# Designing a minibinder against a THUMP domain-containing protein

The target is a THUMP domain-containing protein from Candidatus Bathyarchaeota archaeon RBG_16_57_9.

Target sequence: MIGLISCESELKRLIGDTGTVSSFVGGFEINVLDGELFPWEIVLEVLLALPHEVWVKRFEGSLVIKTKPPGF

Starting minibinder: MSKGSAAMSLAFKKVKGKDVVEVKIEFEAAGEKGSVAINVPESKVKKFLRKLAENINYIFKNKMPEIINAKSVEEGKEIASKVLEELAQ

Modelled complex:
Amino acid sequence: MIGLISCESELKRLIGDTGTVSSFVGGFEINVLDGELFPWEIVLEVLLALPHEVWVKRFEGSLVIKTKPPGF
Amino acid sequence: MSKGSAAMSLAFKKVKGKDVVEVKIEFEAAGEKGSVAINVPESKVKKFLRKLAENINYIFKNKMPEIINAKSVEEGKEIASKVLEELAQ
Repeated sequence: MIGLISCESELKRLIGDTGTVSSFVGGFEINVLDGELFPWEIVLEVLLALPHEVWVKRFEGSLVIKTKPPGF
Repeated sequence: MSKGSAAMSLAFKKVKGKDVVEVKIEFEAAGEKGSVAINVPESKVKKFLRKLAENINYIFKNKMPEIINAKSVEEGKEIASKVLEELAQ
């Protein structure tokens, strides 16, 4: 059982200044600021270890990752 | 008209009870919603994510316009399916 605080801290460490991470109603919102340096592989791997659904979409010219626990 | 077109999204979900991740492209083309999905076995997820990481900017920069500007949802599905197939190789 991974707590949101420990997962958020790990994500912030991995992402560094290439993006931002915020907690959001049981999930995360990650804004990608440096799309070339952003560590996509490890970030998605970490997120998929959670029992969350994960979406990547474009918002205002940059990519955003959002997660949400299953089961509303 | 409250619903802007989310032009395309790439979605991931672990399928409970099966060692796979469902990877789905959802999109709108020619005024219709479409989606395509594949199941990536757990043993291939790391390779899939590495390939995705190498290509995700290209996909959203170049393939997304091809998909959402397709002449039909069927054409959009065809393009999106090839994107997923190439990632899963």

All structures and binding changes here come from computer prediction, not laboratory measurement.

## 1. Lys61Gln

Binder Lys61, in the first helix, only grazes target Arg58. With glutamine there, the variant comes out about level with the starting design, which remains the current lead. Gln61 makes the same marginal contact, so the charge here probably matters little.

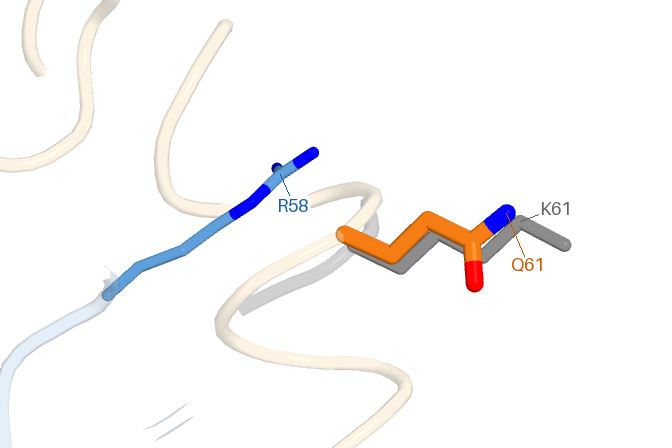
Lys61Gln beside target Arg58, with the old side chain gray, the new one orange and target residues blue, as in every close-up. Here and below, any dashes link polar atoms that lie close in one sampled model; the text follows the consensus of the predictions, so the two can differ.

## 2. Lys13Asp, Arg50Lys, Ala53Ile

Binder Lys13, in the first strand, lies against target Glu53. In the first helix, Arg50 forms a salt bridge with target Glu41, and Ala53 touches target Trp40 and Glu41.

The combination is predicted to weaken binding greatly. Asp13 puts a negative charge near target Glu53, and Lys50 finds no stable partner. Ile53 keeps alanine's neighbors, but binder Phe12 and Leu49 both lose target Leu48. Repulsion and disturbed packing may each contribute.

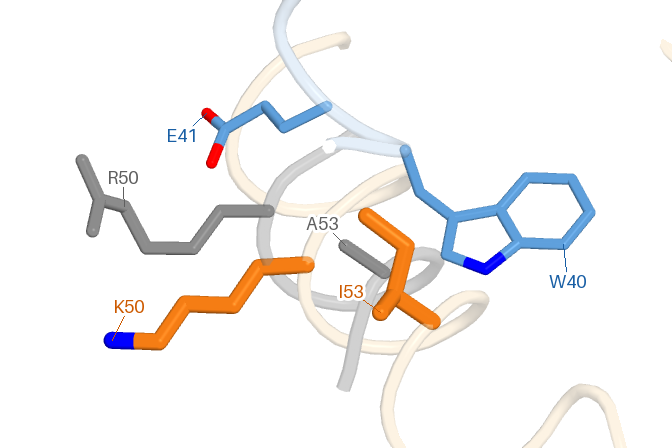
Ala53Ile and Arg50Lys with target Trp40 and Glu41.

## 3. Ala11Ser, Lys46Pro, Ala53Leu

Binder Ala11 rests on target Trp55, Lys46 brushes target Glu41 and Glu45, and Ala53 meets target Trp40 and Glu41.

This variant falls behind in the prediction. Ser11 retains target Trp55 and Leu53 retains Trp40, but binder Leu49 loses target Glu45 and Leu48, and binder Asn57 loses its hydrogen bond to target Gly35. Either a helix-disrupting proline or extra bulk at 53 could unseat the helix.

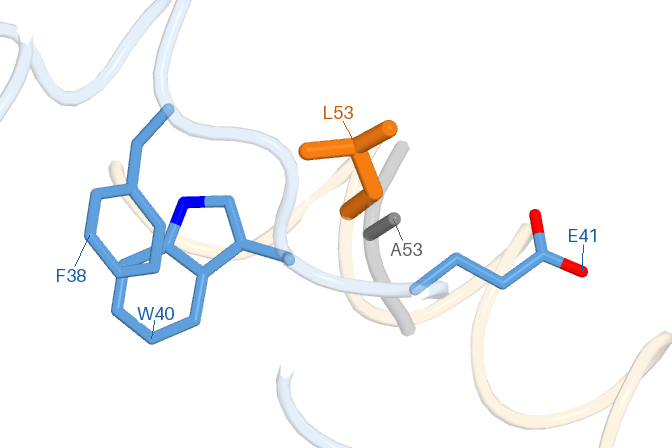
Ala53Leu with target Phe38, Trp40 and Glu41.

## 4. Phe60Met

Binder Phe60, late in the first helix, packs against target Val56, Lys57 and Leu63. Methionine is predicted to weaken binding. It reaches the same residues and adds a backbone hydrogen bond with target Arg58, so no missing partner explains the result. A broad, rigid ring may fill this patch better than a flexible chain.

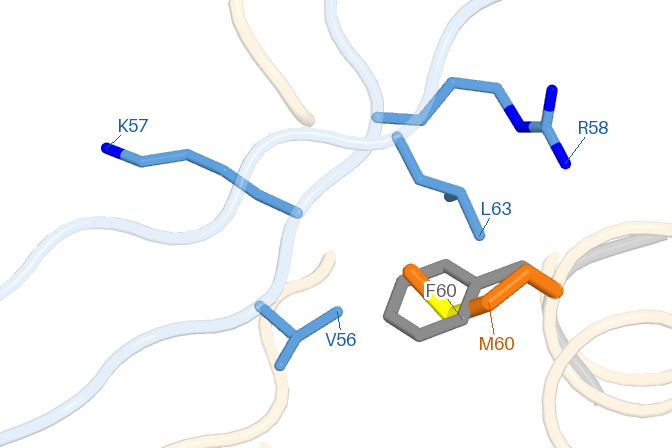
Phe60Met with target Val56, Lys57, Arg58 and Leu63.

## 5. Lys14Trp, Ala53Tyr, Phe60Asp

Binder Lys14 hardly reaches target Leu48, whereas Ala53 sits against target Trp40 and Glu41, and Phe60 covers target Val56, Lys57 and Leu63.

The prediction puts this variant far behind, and its placement is too uncertain to read contacts from. Tyrosine may crowd the interface, and aspartate should suit a largely nonpolar patch poorly, but the individual effects cannot be separated.

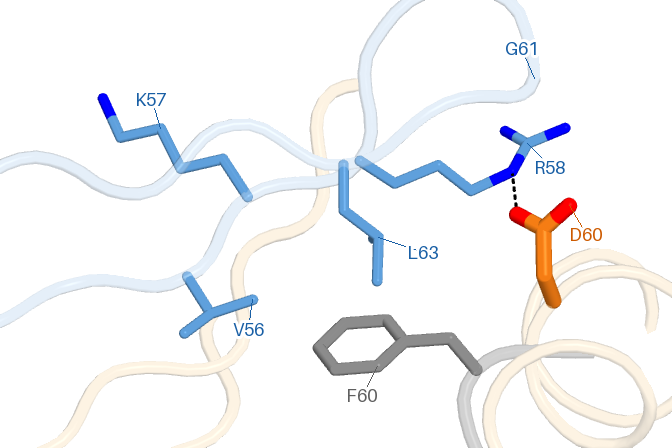
Phe60Asp with target Val56, Lys57, Arg58, Gly61 and Leu63.

## 6. Leu10Asn

Binder Leu10 pairs with target Val56 through backbone hydrogen bonding, joining the binder's first strand to a target strand. Asparagine comes out behind in the prediction. The pairing survives, so the contacts offer no direct explanation. Asparagine is polar and a poor strand former, which may make this segment less stable.

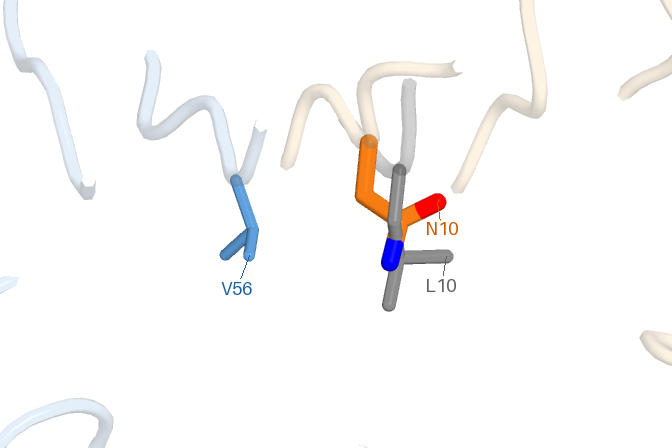
Leu10Asn with target Val56.

## 7. Leu10Gln, Leu49Gly, Asn57Arg

Binder Leu10 pairs with target Val56, Leu49 packs against target Leu44, Glu45 and Leu48, and Asn57 hydrogen-bonds to the backbone of target Gly35.

Predicted binding weakens sharply, and no reliable bound arrangement emerges. Glycine removes a hydrophobic side chain and tends to destabilize helices, while arginine may be too long to replace asparagine. Any of the mutations could contribute.

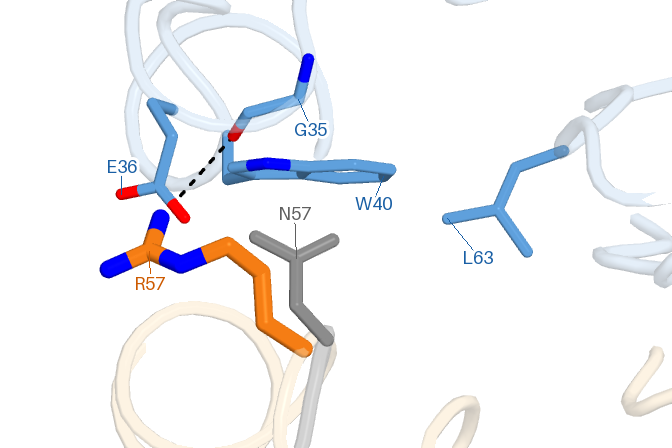
Asn57Arg with target Gly35, Glu36, Trp40 and Leu63.

## 8. Ala11Lys

Binder Ala11 offers only a methyl group to target Trp55. Lysine leaves predicted binding essentially unchanged and is not kept. It stays on the tryptophan and adds a salt bridge with target Glu53. Such surface ion pairs often gain little, because both charges already interact well with water.

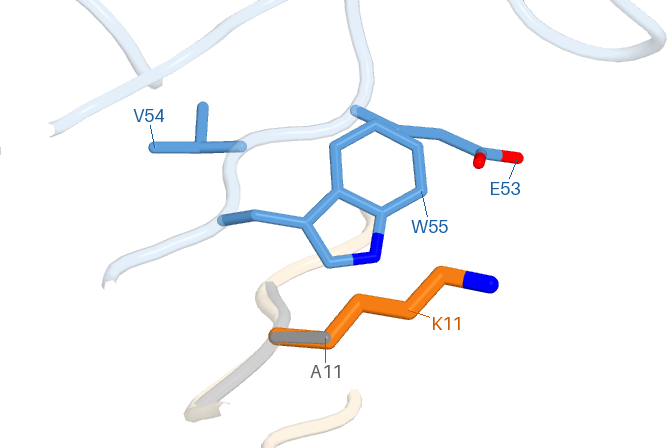
Ala11Lys with target Glu53, Val54 and Trp55.

## 9. Leu49His

Binder Leu49 lies against Leu44, Glu45 and Leu48 of the target helix. With histidine, the design comes out behind in the prediction. His49 still touches both leucines but loses target Glu45, and binder Arg50 loses its salt bridge to target Glu41. Although nearby binder residues gain contacts, a polar ring probably fits this hydrophobic surface less well.

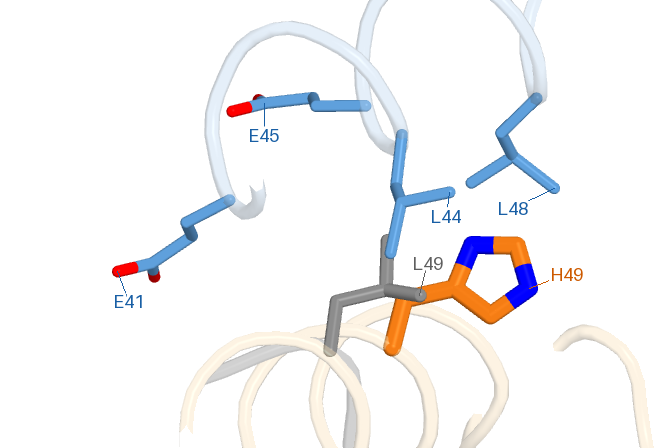
Leu49His with target Glu41, Leu44, Glu45 and Leu48.

## 10. Leu10Val, Arg50Tyr, Phe60Leu

Binder Leu10 pairs with target Val56, Arg50 bridges to target Glu41, and Phe60 spans target Val56, Lys57 and Leu63.

A large loss of binding is predicted. Val10 keeps the pairing, but Tyr50 cannot form the salt bridge, Leu60 reaches only target Leu63, and binder Asn57 loses its hydrogen bond. Reduced coverage at 60 fits the methionine result, though it is not isolated here.

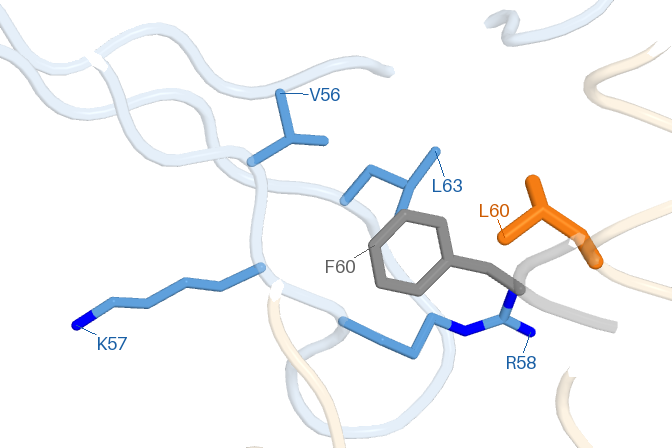
Phe60Leu with target Val56, Lys57, Arg58 and Leu63.

## 11. Ala11Leu

Binder Ala11, on the first strand, contacts target Trp55. Leucine is predicted to strengthen binding, and this variant becomes the current lead. Leu11 has the same partner, while binder Phe12 loses contact with target Leu48. The gain probably comes from covering the tryptophan ring with more nonpolar surface, without the charge that lysine brings.

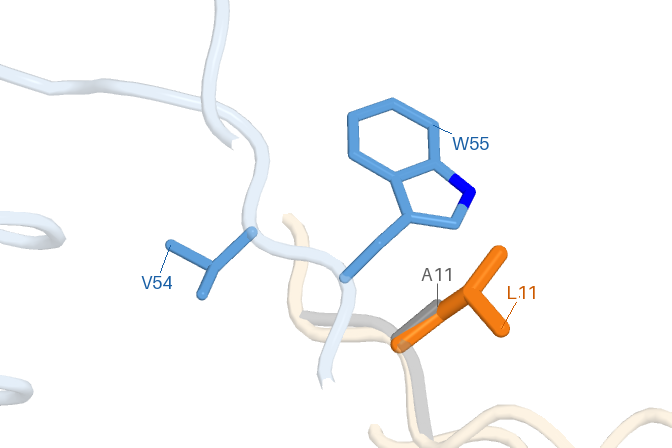
Ala11Leu with target Val54 and Trp55.

## 12. Ala6Ser, Arg50Met, Ala53Leu

In the current lead, binder Ala6 touches target Lys57, Arg50 bridges to target Glu41, and Ala53 also contacts Glu41.

This variant trails by a wide margin in the prediction. Ser6 barely reaches the lysine, Met50 touches the glutamate without a salt bridge, and Leu53 lies against target Trp40 and Leu44. As in variant 3, binder Leu49 loses target Glu45 and binder Asn57 loses its hydrogen bond. Both variants carry Leu53, suggesting that bulk here displaces the helix.

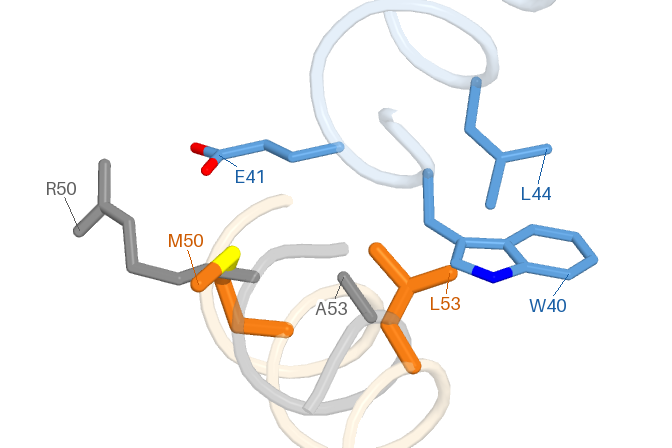
Ala53Leu and Arg50Met with target Trp40, Glu41 and Leu44.

## 13. Ser9Arg

Binder Ser9 makes only glancing contact with target Val56 and Lys57. Arginine comes out about even in the prediction, so the current lead stands. Arg9 packs against target Trp55 and Lys57, and binder Phe12 regains target Leu48. Placing a positive charge near the lysine may offset the added packing.

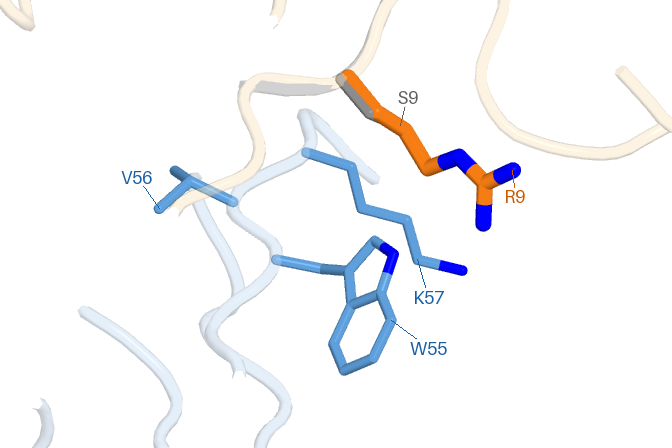
Ser9Arg with target Trp55, Val56 and Lys57.

## 14. Ala7Ser, Ser9Arg, Gly76Ala

Binder Ser9 skims target Val56 and Lys57, while Ala7 in the first strand and Gly76 in the second helix have no lasting target contact.

Predicted binding hardly moves, and none of these mutations is kept. Arg9 again lies against target Trp55 and Lys57. Ser7 and Ala76 stay clear of the target, which probably explains why they add nothing.

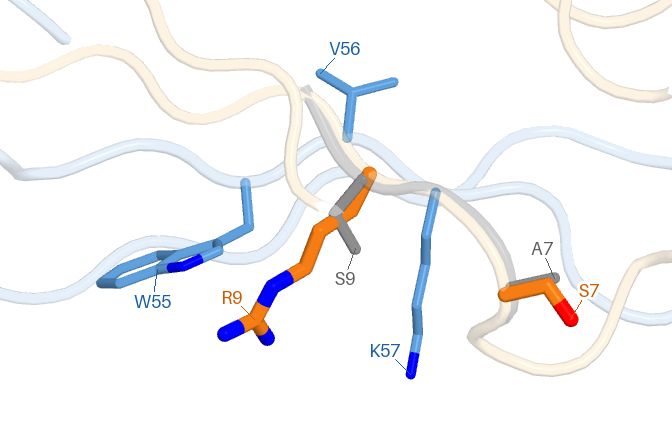
Ser9Arg and Ala7Ser with target Trp55, Val56 and Lys57.

## 15. Leu10Phe, Phe12Tyr, Lys46Met

Binder Leu10 and Phe12 pair with the backbones of target Val56 and Val54, respectively. In the current lead, Lys46 forms salt bridges with target Glu41 and Glu45.

The variant comes out behind in the prediction, and the strand pairing slides by two residues: binder Met8 now pairs with target Val56, and Phe10 with target Val54. Phe10 also packs against target Leu44 and Leu48, while Tyr12 only skirts target Leu48 and Pro51. Binder Leu11 leaves target Trp55, and uncharged Met46 cannot keep the salt bridges. These losses may outweigh the new packing.

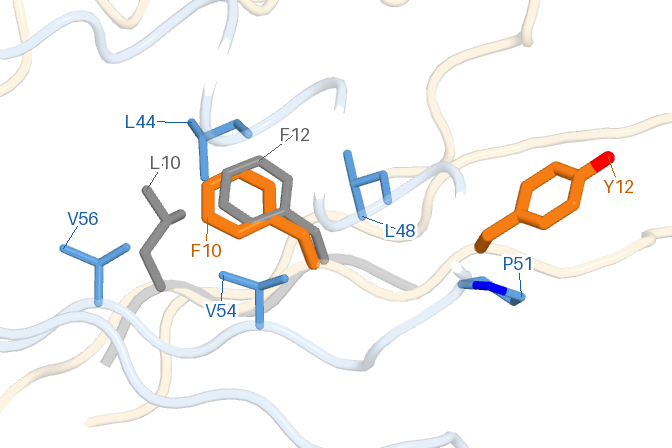
Leu10Phe and Phe12Tyr with target Leu44, Leu48, Pro51, Val54 and Val56, the old binder overlaid on the new pose.

## 16. Ser9Arg, Leu11Ala, Phe12Arg

Binder Ser9 grazes target Val56 and Lys57, Leu11 covers target Trp55, and Phe12 both pairs with and packs against target Val54.

Together these mutations are predicted to strengthen binding, and the variant becomes the current lead. The strand again slides, pairing binder Met8 with target Val56 and binder Leu10 with target Val54. Leu10 also packs against target Leu48. Arg9 lies on target Trp55 and forms a salt bridge with target Glu53, Ala11 touches that glutamate, and Arg12 hydrogen-bonds to the backbone of target Leu48.

Ser9Arg alone made no clear predicted difference, so the benefit seems to depend on the combination. In this alignment, or register, Arg9 takes over the tryptophan contact, which may be why Leu11 is dispensable.

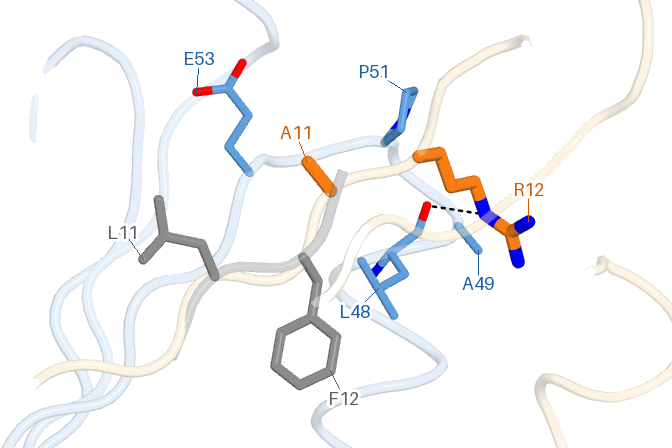
Phe12Arg and Leu11Ala with target Leu48, Ala49, Pro51 and Glu53, the old binder overlaid on the new pose.

## 17. Ala7Val, Met8Phe, Lys61Glu

Binder Ala7 lightly touches target Val56 and Lys57, Met8 pairs with target Val56, and Lys61 grazes target Arg58.

The prediction shows little change, leaving the current lead in place. Val7 packs against target Lys57, and Phe8 preserves the backbone pairing. Glu61 remains barely in contact with target Arg58, probably too loosely for the opposite charge to help.

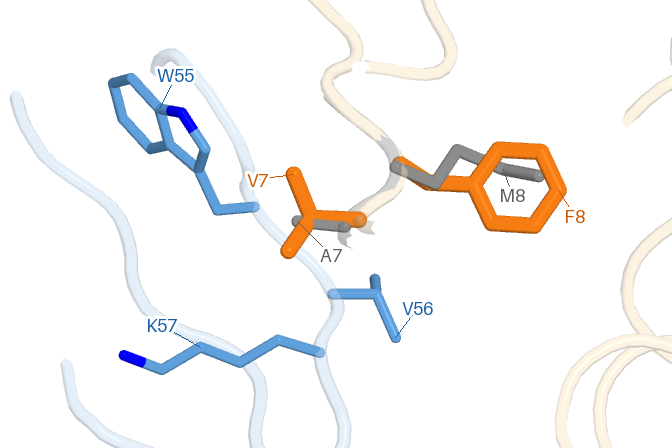
Met8Phe and Ala7Val with target Trp55, Val56 and Lys57.

## 18. Phe60Trp

Binder Phe60 still covers target Val56, Lys57 and Leu63. Tryptophan roughly ties with it in the prediction and is not adopted. Trp60 keeps those partners and reaches target Arg58, while binder Asn57 stops packing against target Gly35. Since methionine falls behind, this patch appears to prefer an aromatic ring, with no benefit from a larger one.

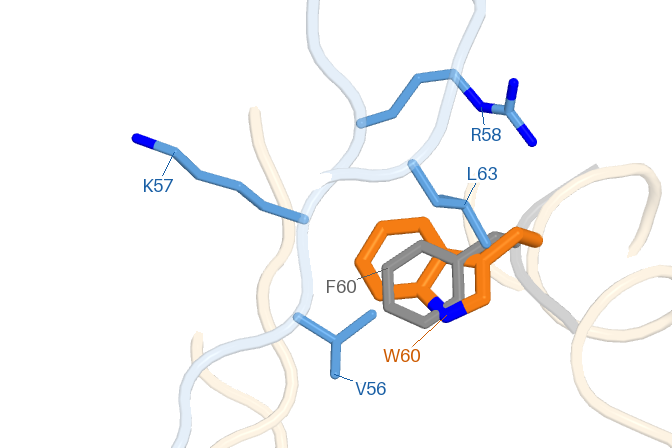
Phe60Trp with target Val56, Lys57, Arg58 and Leu63.

## 19. Met8Leu, Arg50Leu, Lys61Gln

Binder Met8 pairs with target Val56, Arg50 bridges to target Glu41, and Lys61 sits at the fringe of target Arg58.

Predicted binding stays about the same, and the current lead is retained. Leu8 keeps the pairing, and Gln61 stays peripheral. Leu50 merely packs against target Glu41, but binder Lys46 gains a salt bridge to it, possibly compensating. Arg50 is therefore replaceable in this setting.

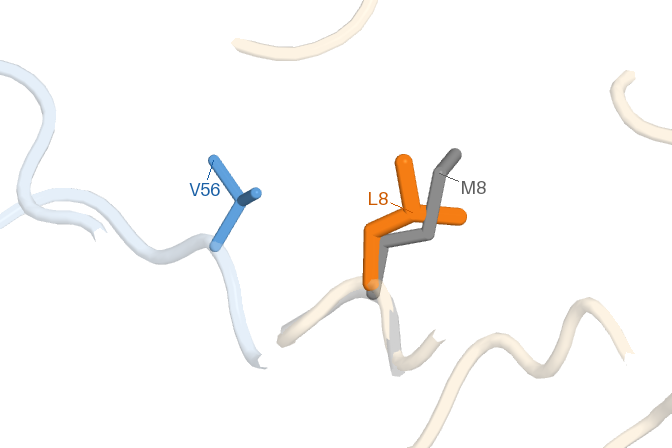
Met8Leu with target Val56.

## What this target wants from a binder

The best design overall is variant 16, which comes out far ahead of the start and has a confidently predicted interface. Because position 11 returns to alanine, it differs from the start only by Ser9Arg and Phe12Arg.

Final sequence: MSKGSAAMRLARKKVKGKDVVEVKIEFEAAGEKGSVAINVPESKVKKFLRKLAENINYIFKNKMPEIINAKSVEEGKEIASKVLEELAQ

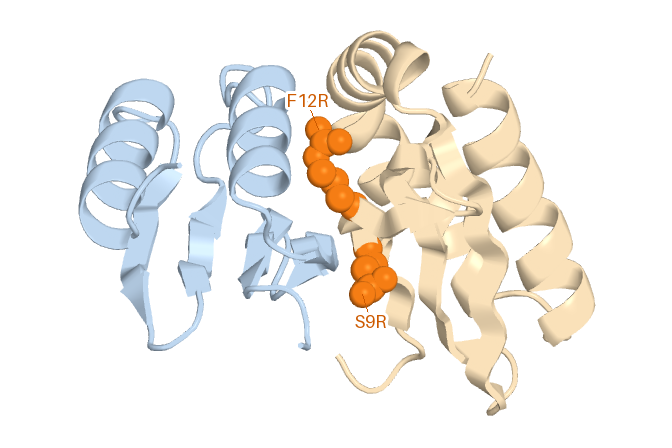
The whole final complex, with the target pale blue, the binder pale orange and side chains that differ from the start as orange spheres.

The predictions favor a binder strand paired with target Val54 and Val56, here through Leu10 and Met8. Position 8 accepts several hydrophobic side chains, while leucine at 10 also packs against target Leu48. Target Trp55 appears to reward a substantial neighbor: Leu11 in the original register, or Arg9, which also reaches target Glu53, in the shifted one. Binder Arg12 adds a hydrogen bond to the backbone of target Leu48.

Along the binder helix, the predictions favor leucine at 49 against target Leu44 and Leu48, and an aromatic residue at 60 over target Val56, Lys57 and Leu63. Evidence from combined mutations also supports a small residue at 53 beside target Trp40, asparagine at 57 for the backbone of target Gly35, and positive charge at 46 or 50 facing target Glu41 and Glu45. Binder Val21, Leu52 and Ile56 supply further hydrophobic packing, though they are never varied. Position 61 is tolerant.

The predictions disfavor polar replacements at binder positions 10 and 49 and nonaromatic residues at 60. Less certainly, they argue against bulk at 53, proline at 46 and negative charge near target Glu53.